# Fitting a nanobody loop to a helical surface

A surface that mixes greasy and charged side chains poses an awkward chemical problem. A binder can profit from covering leucines and aromatic rings, but any polar group it buries along the way loses contact with water and needs a new partner. The helical site explored here, on a DUF6673 domain-containing protein from Oscillospiraceae, is such a surface. All structures and changes in binding below are computational predictions, not experimental observations.

Target sequence: MRINGVELPLDLYDLETAGRVQKALCNLSQELGALERKDVDWCESLREQMGAICRFFDTAFGKGTARRLFGRRQNLRSGYDAVNEFFRAFYEIRSRPDML

Starting nanobody: QVQLQESGGGLVQAGGSLRLSCAASGHTDTINAIGWFRQAPGKEREFVGAINWSSGGTSYADSVKDRFTISRDNAKNTVYLEMNNLKPEDTAVYYCAARLFPGNIYRNQELYAYWGQGTQVTVSS

Backbone model:
């Protein structure tokens, strides 16, 4: 799949890859859910949300992936756009008729 | 890709009721949740409520809790927003949105990948 102009190969028939993706999904859900319930200041909330997104991509695709996607200037809008693009592509792969 | 179409908006007197529909088409088996959001003139878009696509579990904003109900017709890929005891402050454009992200994070509009065009609800006093 291609996100933010970066090619991110994803083979869901590889069990280790599927396991990493599943772990990344669970972690992101837990982290964002926990942040929704926290009483933290606005700036810290933004920082922690972006951190969770970066960890999602690094867990799913390997260390350094978030830096390739977002660079040094992290923008939370860009972070959420990348997450949504991941899921659009992820389900498109699974729903294609030429897949098993 | 998922396509969403809202309907059922209109003009209603305060204390009245309306039922909005959100019809989903395309790859609807990829939907994890449907959320309802609204935007009043000059205000930021805000969360109204959401329903988990498979479980039917719901979550509501405090301002509409006990007045609004979200349900799904499994046979029609349609989600409903039943709005009762409407108030002038409920006047807004109402949007439905589809979240593909798996999890129970309903209020964060940034996690919704697909959005309808919106339907106007106007509550007169």
């Amino acid at each position: 799949m291609r996100i933010n102009g970066v090619e991110l190969p994803l083979d869901l028939y590889d069990l280790e890859t599927a396991g990493r993706v599943q772990k990344a999904l669970c972690n992101l859900s837990q982290e964002l859910g926990a942040l929704e319930r926290k009483d933290v200041d606005w700036c810290e909330s933004l920082r922690e949300q972006m951190g969770a997104i970066c960890r999602f991509f690094d867990t799913a695709f390997g260390k350094g992936t978030a830096r390739r996607l977002f660079g040094r200037r992290q923008n939370l809008r860009s972070g959420y756009d990348a997450v949504n693009e991941f899921f659009r592509a992820f389900y498109e792969i699974r729903s294609r008729p030429d897949m098993l | 890709q998922v396509q969403l179409q809202e309907s059922g908006g209109g003009l209603v007197q305060a204390g009245g009721s309306l039922r909005l529909s959100c019809a989903a088409s395309g790859h609807t088996d990829t939907i994890n949740a449907i959320g309802w959001f609204r935007q009043a003139p000059g205000k930021e878009r805000e969360f109204v409520g959401a329903i988990n696509w498979s479980s039917g579990g719901t979550s509501y904003a405090d301002s509409v809790k006990d007045r609004f109900t979200i349900s799904r017709d499994n046979a029609k890929n349609t989600v409903y927003l039943e709005m009762n005891n409407l108030k002038p402050e409920d006047t807004a454009v109402y949007y439905c949105a589809a979240r593909l992200f798996p999890g129970n994070i309903y209020r964060n509009q940034e996690l919704y990948a697909y959005w309808g065009q919106g339907t106007q609800v106007t509550v007169s006093s």

Residues are numbered sequentially along each chain, without an antibody numbering scheme. The nanobody meets the target mostly through its third binding loop, CDR3, with Thr30 of CDR1 also resting against the target's Tyr91. Each trial makes one mutation in the current lead, the best design so far, and is judged against it.

## Trial 1: Tyr112 to leucine

Leucine in place of Tyr112, in CDR3, is predicted to be very damaging. The tyrosine only grazes the target's Asn84, yet the mutant cannot be placed on the target with confidence. So slight a contact does not explain the loss, and the ring may instead support the loop's shape.

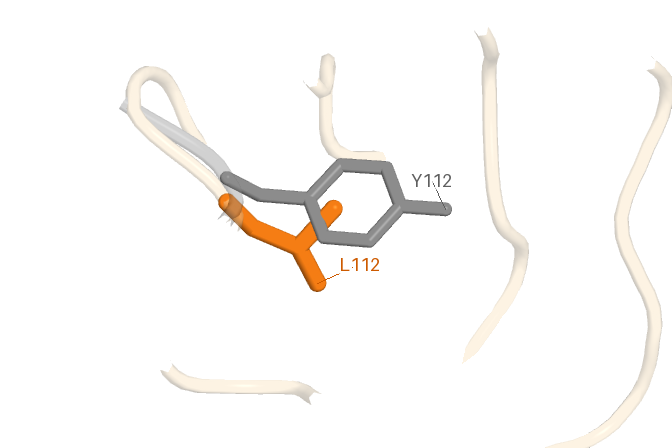
Leucine in place of Tyr112, with the old side chain gray and the new one orange; target residues, blue in these close-ups, are too distant to appear here. Dashes in these pictures mark polar contacts in a single prediction; the text goes by what most predictions agree on, which may be fewer bonds.

## Trial 2: Ala113 to glycine

Glycine in place of Ala113, in CDR3, is predicted to be tolerated, with no clear gain. The alanine sits against the target's Asn84 and hydrogen-bonds through its backbone to Arg88. Glycine loses the first contact but keeps the bond, suggesting that the methyl group is dispensable. The lead retains alanine.

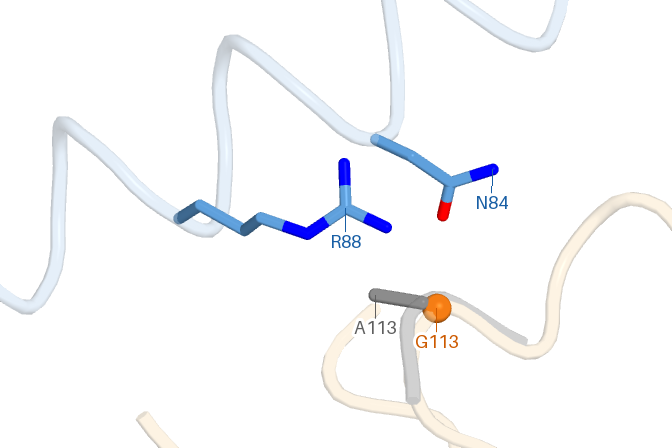
Glycine in place of Ala113, beside the target's Asn84 and Arg88.

## Trial 3: Asn52 to arginine

Arginine in place of Asn52, in CDR2, is expected to leave affinity about the same. Neither side chain makes lasting contact with the target, so the added charge apparently finds no partner. Asparagine stays.

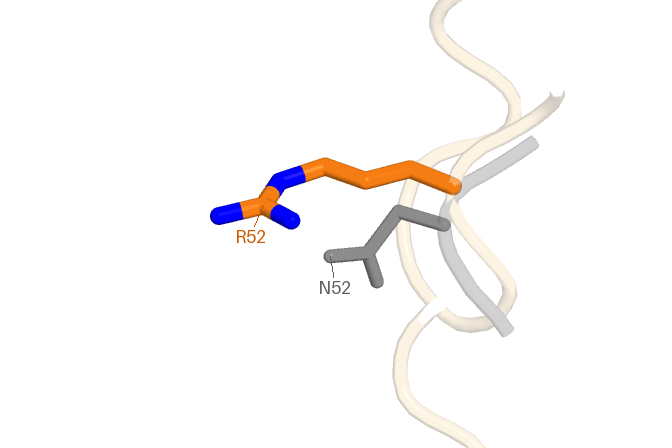
Arginine in place of Asn52, with no target residue near enough to show.

## Trial 4: Tyr114 to tryptophan

Tryptophan in place of Tyr114, in CDR3, is expected to reduce affinity. The tyrosine lies against the target's Arg88, a favorable kind of pairing between an aromatic ring and a flat, positively charged group. With tryptophan, no reliable binding arrangement emerges. The larger ring may fit poorly, though that remains a guess.

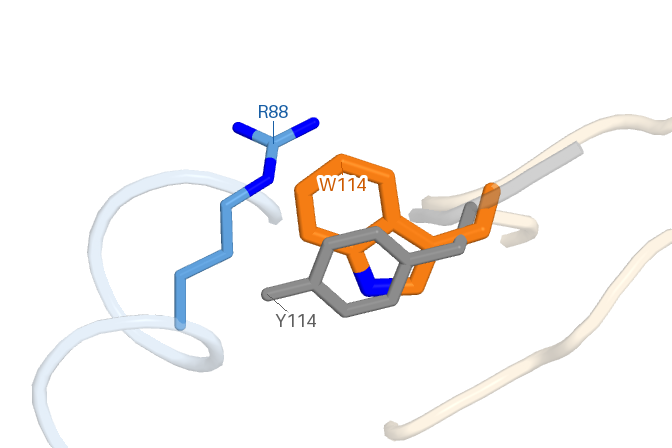
Tryptophan in place of Tyr114, near the target's Arg88.

## Trial 5: Tyr106 to phenylalanine

Phenylalanine in place of Tyr106, in CDR3, is expected to enhance affinity. Both rings only brush the target's Glu36, so the contacts do not explain the gain. Perhaps the tyrosine's hydroxyl was giving up water without getting a good hydrogen bond in return. This design becomes the current lead.

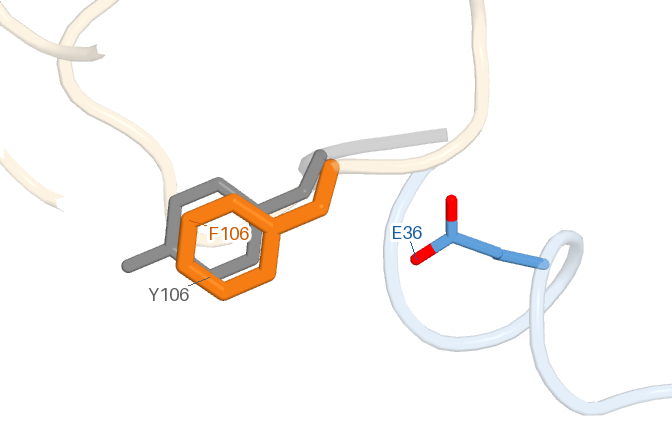
Phenylalanine in place of Tyr106, near the target's Glu36.

## Trial 6: Arg99 to lysine

Lysine in place of Arg99, in CDR3, is predicted to be advantageous. Neither residue holds a steady contact with the target, and the binder's Arg107 actually loses a backbone hydrogen bond to the target's Glu36. Any benefit is presumably indirect, perhaps in how the loop settles. The lead now carries Lys99 and Phe106.

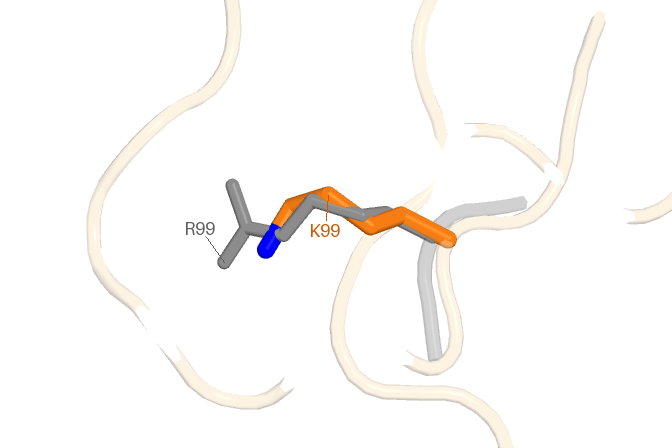
Lysine in place of Arg99, with no target residue within drawing range.

## Trial 7: Leu111 to glutamine

Glutamine in place of Leu111, in CDR3, is expected to hurt badly. The leucine nestles against the target's Leu32 and Tyr80. Glutamine gains a hydrogen bond to Tyr80 but abandons Leu32, and the nanobody shifts. Its Phe101 moves from the target's Leu28 and Ser29 toward Leu32, Tyr80 and Val83, while its Pro102 leaves Phe87. A polar amide seems a poor substitute on this greasy patch.

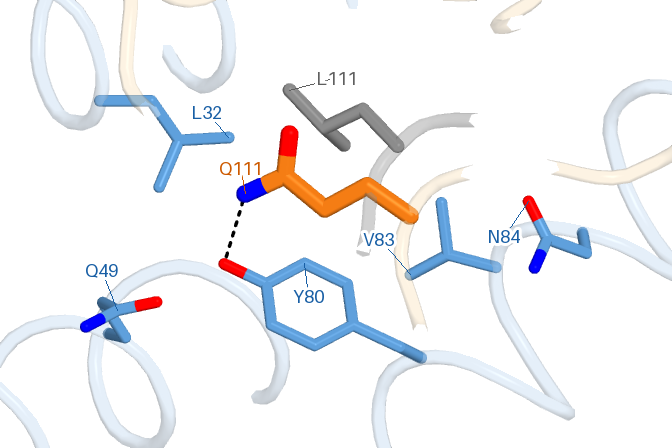
Glutamine in place of Leu111, among the target's Leu32, Gln49, Tyr80, Val83 and Asn84.

## Trial 8: Tyr114 to isoleucine

A large drop in affinity is expected with isoleucine in place of Tyr114. The branched side chain fails to keep the ring's contact with the target's Arg88. The binder repositions, and despite new contacts elsewhere, its Leu100 loses hold of the target's Phe87 and Arg88 and its backbone bond to Tyr91. Hydrophobicity alone appears insufficient here.

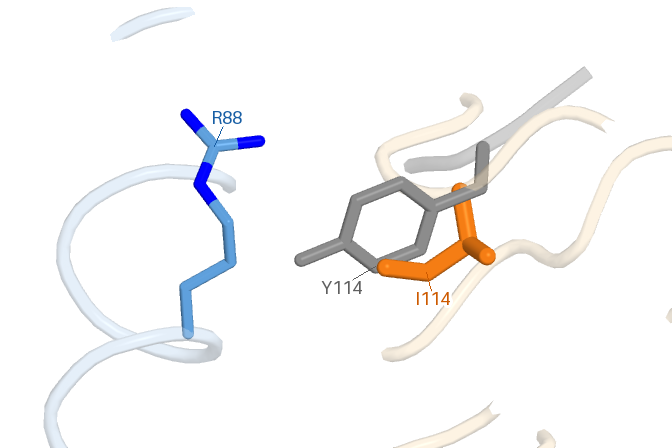
Isoleucine in place of Tyr114, near the target's Arg88.

## Trial 9: Tyr114 to tryptophan in the current lead

Tryptophan in place of Tyr114, now alongside Lys99 and Phe106, is predicted to be highly damaging. This time the ring does lie against the target's Arg88, but the binder's Leu100 loses that residue, and its Glu110 comes close to the like-charged Asp81 of the target. Taken with isoleucine, this suggests that the position needs a flat ring of about tyrosine's size.

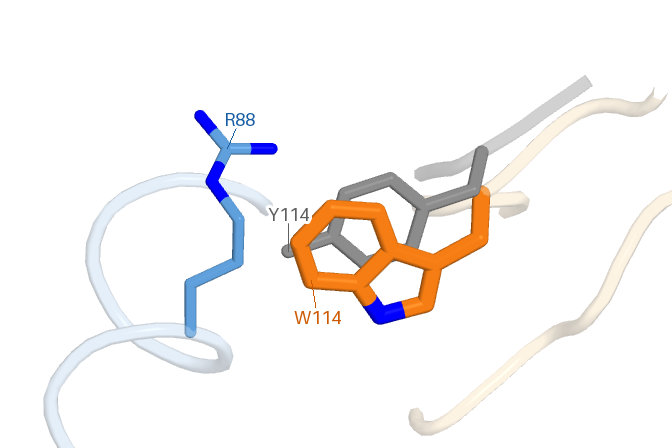
Tryptophan in place of Tyr114, shown with the target's Arg88.

## Trial 10: Ala113 to glutamine

Glutamine in place of Ala113 is expected to reduce affinity sharply. It adds a hydrogen bond to the target's Asn84 but forfeits the backbone bond to Arg88. The binder's Leu100 and Tyr114 also part from Arg88, and Leu100 from Phe87. New backbone bonds to the target's Ser29 and Glu36 do not compensate. Since glycine is tolerated, the likely requirement is a residue small enough to let the backbone approach.

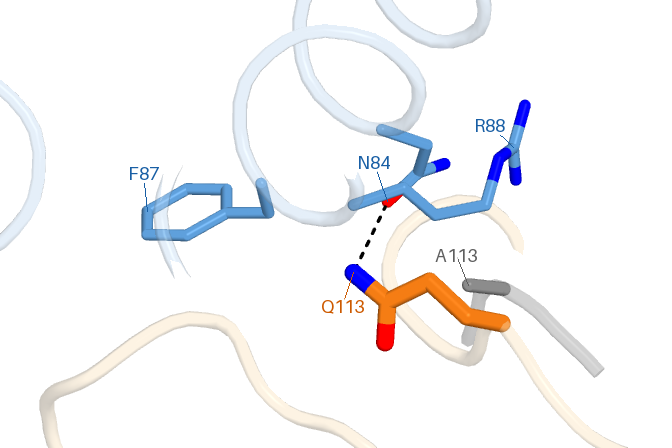
Glutamine in place of Ala113, beside the target's Asn84, Phe87 and Arg88.

## Trial 11: Asn108 to phenylalanine

Phenylalanine in place of Asn108, in CDR3, is predicted to be severely damaging. The asparagine hydrogen-bonds to the target's Tyr80. The ring cannot do that and leans instead on Leu35, Glu36 and Gln49, while the binder's Phe106 and Arg107 gain backbone bonds to Glu36. The added contact seems not to repay the loss of a well-placed polar interaction.

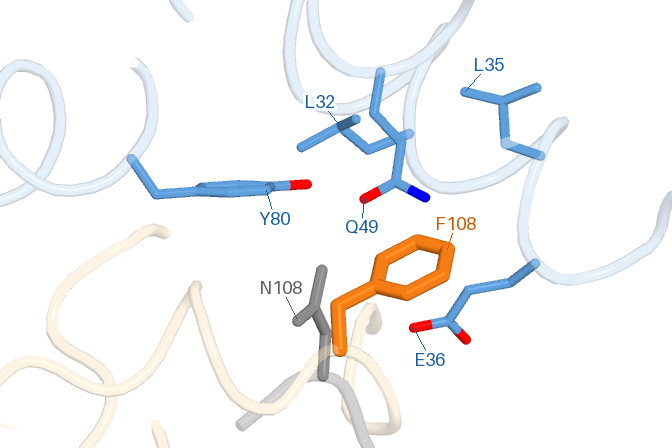
Phenylalanine in place of Asn108, among the target's Leu32, Leu35, Glu36, Gln49 and Tyr80.

## Trial 12: Gly103 to proline

Proline in place of Gly103, in CDR3, is expected neither to help nor to hurt appreciably. Both residues just skim the target's Ser29. Elsewhere, the binder gains contacts with the target's Glu92 and Leu25, but loses Leu100's bond to Tyr91, Phe101's contact with Leu28 and Pro102's with Phe87. These changes may roughly cancel, and the lead keeps glycine.

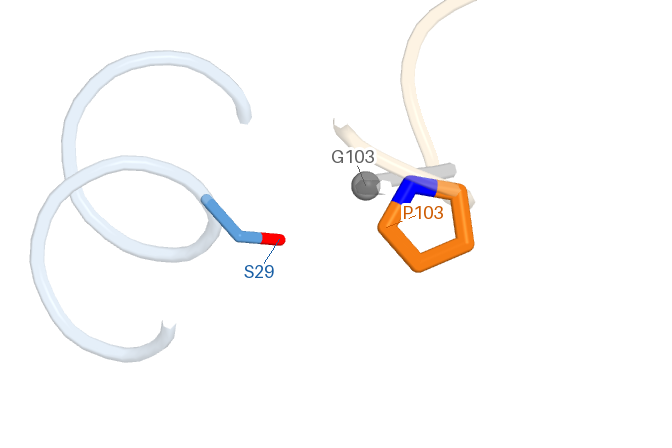
Proline in place of Gly103, near the target's Ser29.

## Trial 13: Glu110 to asparagine

Asparagine in place of Glu110, in CDR3, is expected to help. In the current lead, the glutamate forms a salt bridge with the target's Arg77, rests on Tyr80 and bonds through its backbone to Asn84. Asparagine gives up only the salt bridge. A neutral amide may be cheaper to pull from water, and it would avoid repulsion from the target's nearby Asp81. Asn110 joins Lys99 and Phe106 in the lead.

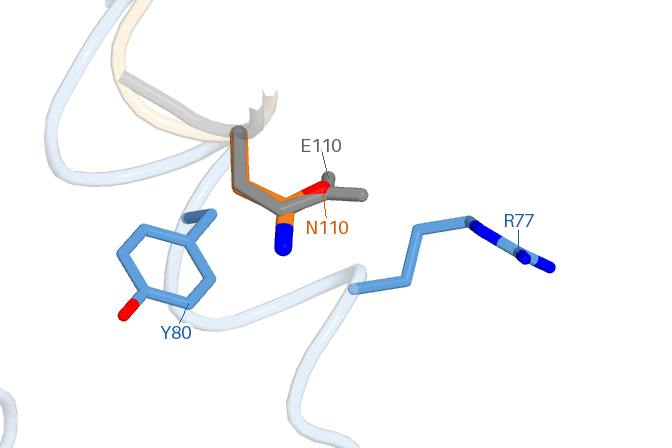
Asparagine in place of Glu110, beside the target's Arg77 and Tyr80.

## Trial 14: Asn108 to proline

With proline in place of Asn108, affinity is expected to fall steeply. The hydrogen bond to the target's Tyr80 gives way to a glancing touch. The binder's Phe101 and Ile105 also lose the target's Ser29, and Leu100 loses its bond to Tyr91. Proline may distort the loop, but it shares with phenylalanine the missing bond to Tyr80, which points to that bond's value.

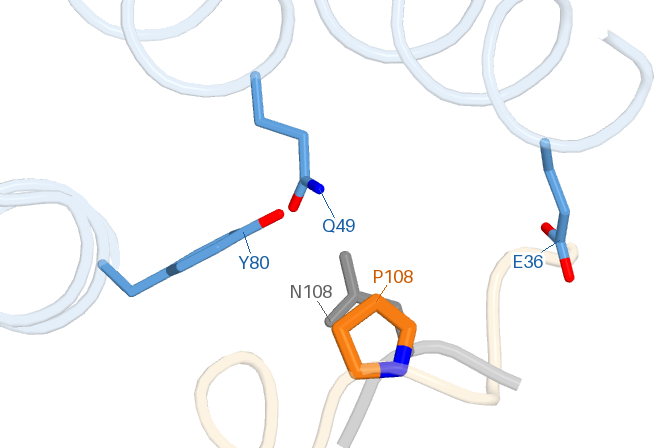
Proline in place of Asn108, near the target's Glu36, Gln49 and Tyr80.

## Trial 15: Ile105 to arginine

Arginine in place of Ile105, in CDR3, is expected to hurt greatly. The isoleucine fits against the target's Ser29, Leu32, Gly33 and Glu36, where glycine's lack of a side chain allows a close approach. Arginine reaches to Gln49 instead, and the binder moves. Its Leu111 loses the target's Leu32, and Leu100 loses Arg88 and the bond to Tyr91. This spot appears to suit a compact hydrophobe, despite the acid nearby.

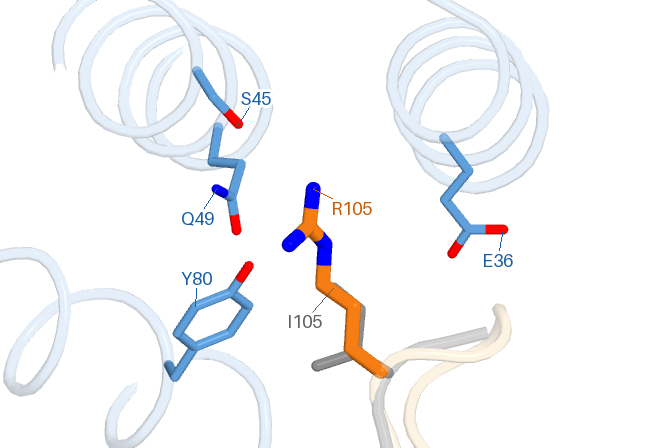
Arginine in place of Ile105, with the old binder overlaid on the new pose, near the target's Glu36, Ser45, Gln49 and Tyr80.

## Trial 16: Arg107 to lysine

Lysine in place of Arg107, in CDR3, is predicted to be tolerated without improving on the lead. Both make only marginal contact with the target's Glu36, and both are positive, so the swap probably changes little that matters. Arginine remains.

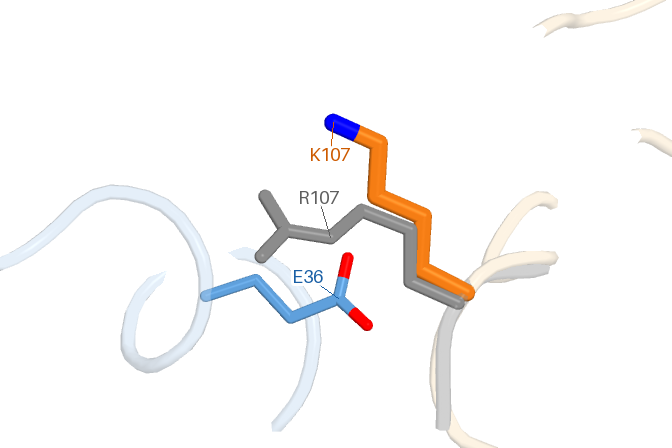
Lysine in place of Arg107, near the target's Glu36.

## Trial 17: Phe101 to asparagine

Asparagine in place of Phe101, in CDR3, is predicted to be strongly damaging. The ring spans the target's Leu28, Ser29 and Phe87. Asparagine reaches only Phe87, and the neighboring Leu100 loses its backbone bond to the target's Tyr91. A small polar side chain presumably cannot cover this largely nonpolar gap between helices.

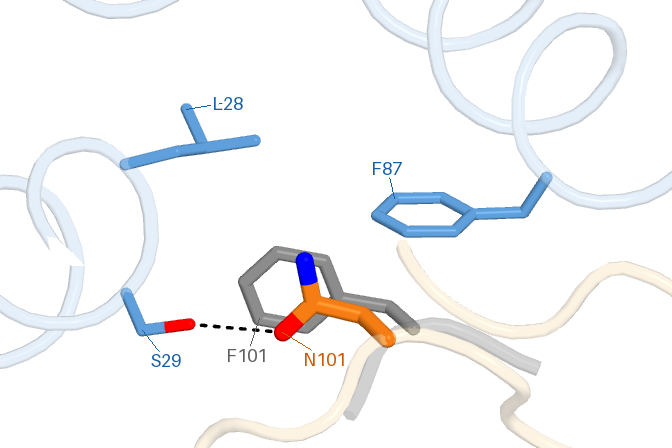
Asparagine in place of Phe101, beside the target's Leu28, Ser29 and Phe87.

## The resulting design

The best design comes from trial 13 and carries Lys99, Phe106 and Asn110. It is expected to have much higher affinity than the starting nanobody, and its interface is predicted with confidence.

Final nanobody: QVQLQESGGGLVQAGGSLRLSCAASGHTDTINAIGWFRQAPGKEREFVGAINWSSGGTSYADSVKDRFTISRDNAKNTVYLEMNNLKPEDTAVYYCAAKLFPGNIFRNQNLYAYWGQGTQVTVSS

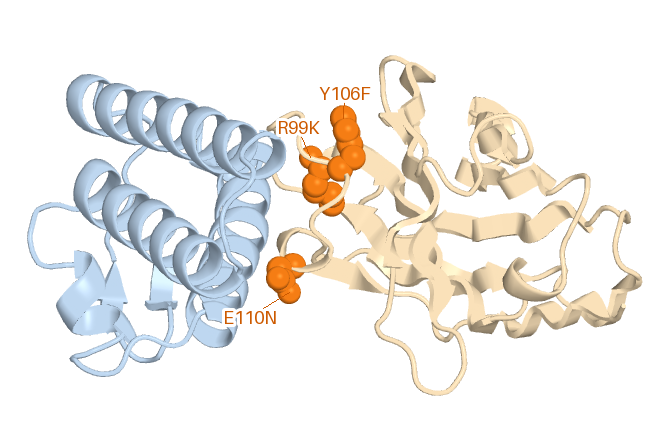
The whole final complex, with the target pale blue, the binder pale orange and the side chains that differ from the start as orange spheres.

## What this target wants

The predictions favor a hydrophobic core on the binder: a large ring at 101 for the target's Leu28 and Phe87, and aliphatic side chains at 105 and 111 around Leu32. The binder's Leu100 and Pro102, never mutated here, extend that cover over the target's Phe87, with Leu100 also reaching Tyr91.

Around this core, the favored binder has asparagine at 108 to bond with the target's Tyr80, a small residue at 113 whose backbone can reach Arg88, and tyrosine at 114 lying against that same arginine. Neutral asparagine is preferred to glutamate at 110. Tyr112, Lys99 and Phe106 are favored too, although their direct contacts do not reveal why.

The predictions argue against polar or charged side chains in the core, bulk at 113, tryptophan or isoleucine at 114, and giving up the hydrogen bond at 108. They also caution against chasing new contacts, since none of the advantageous mutations adds one at its own position, while several damaging ones do.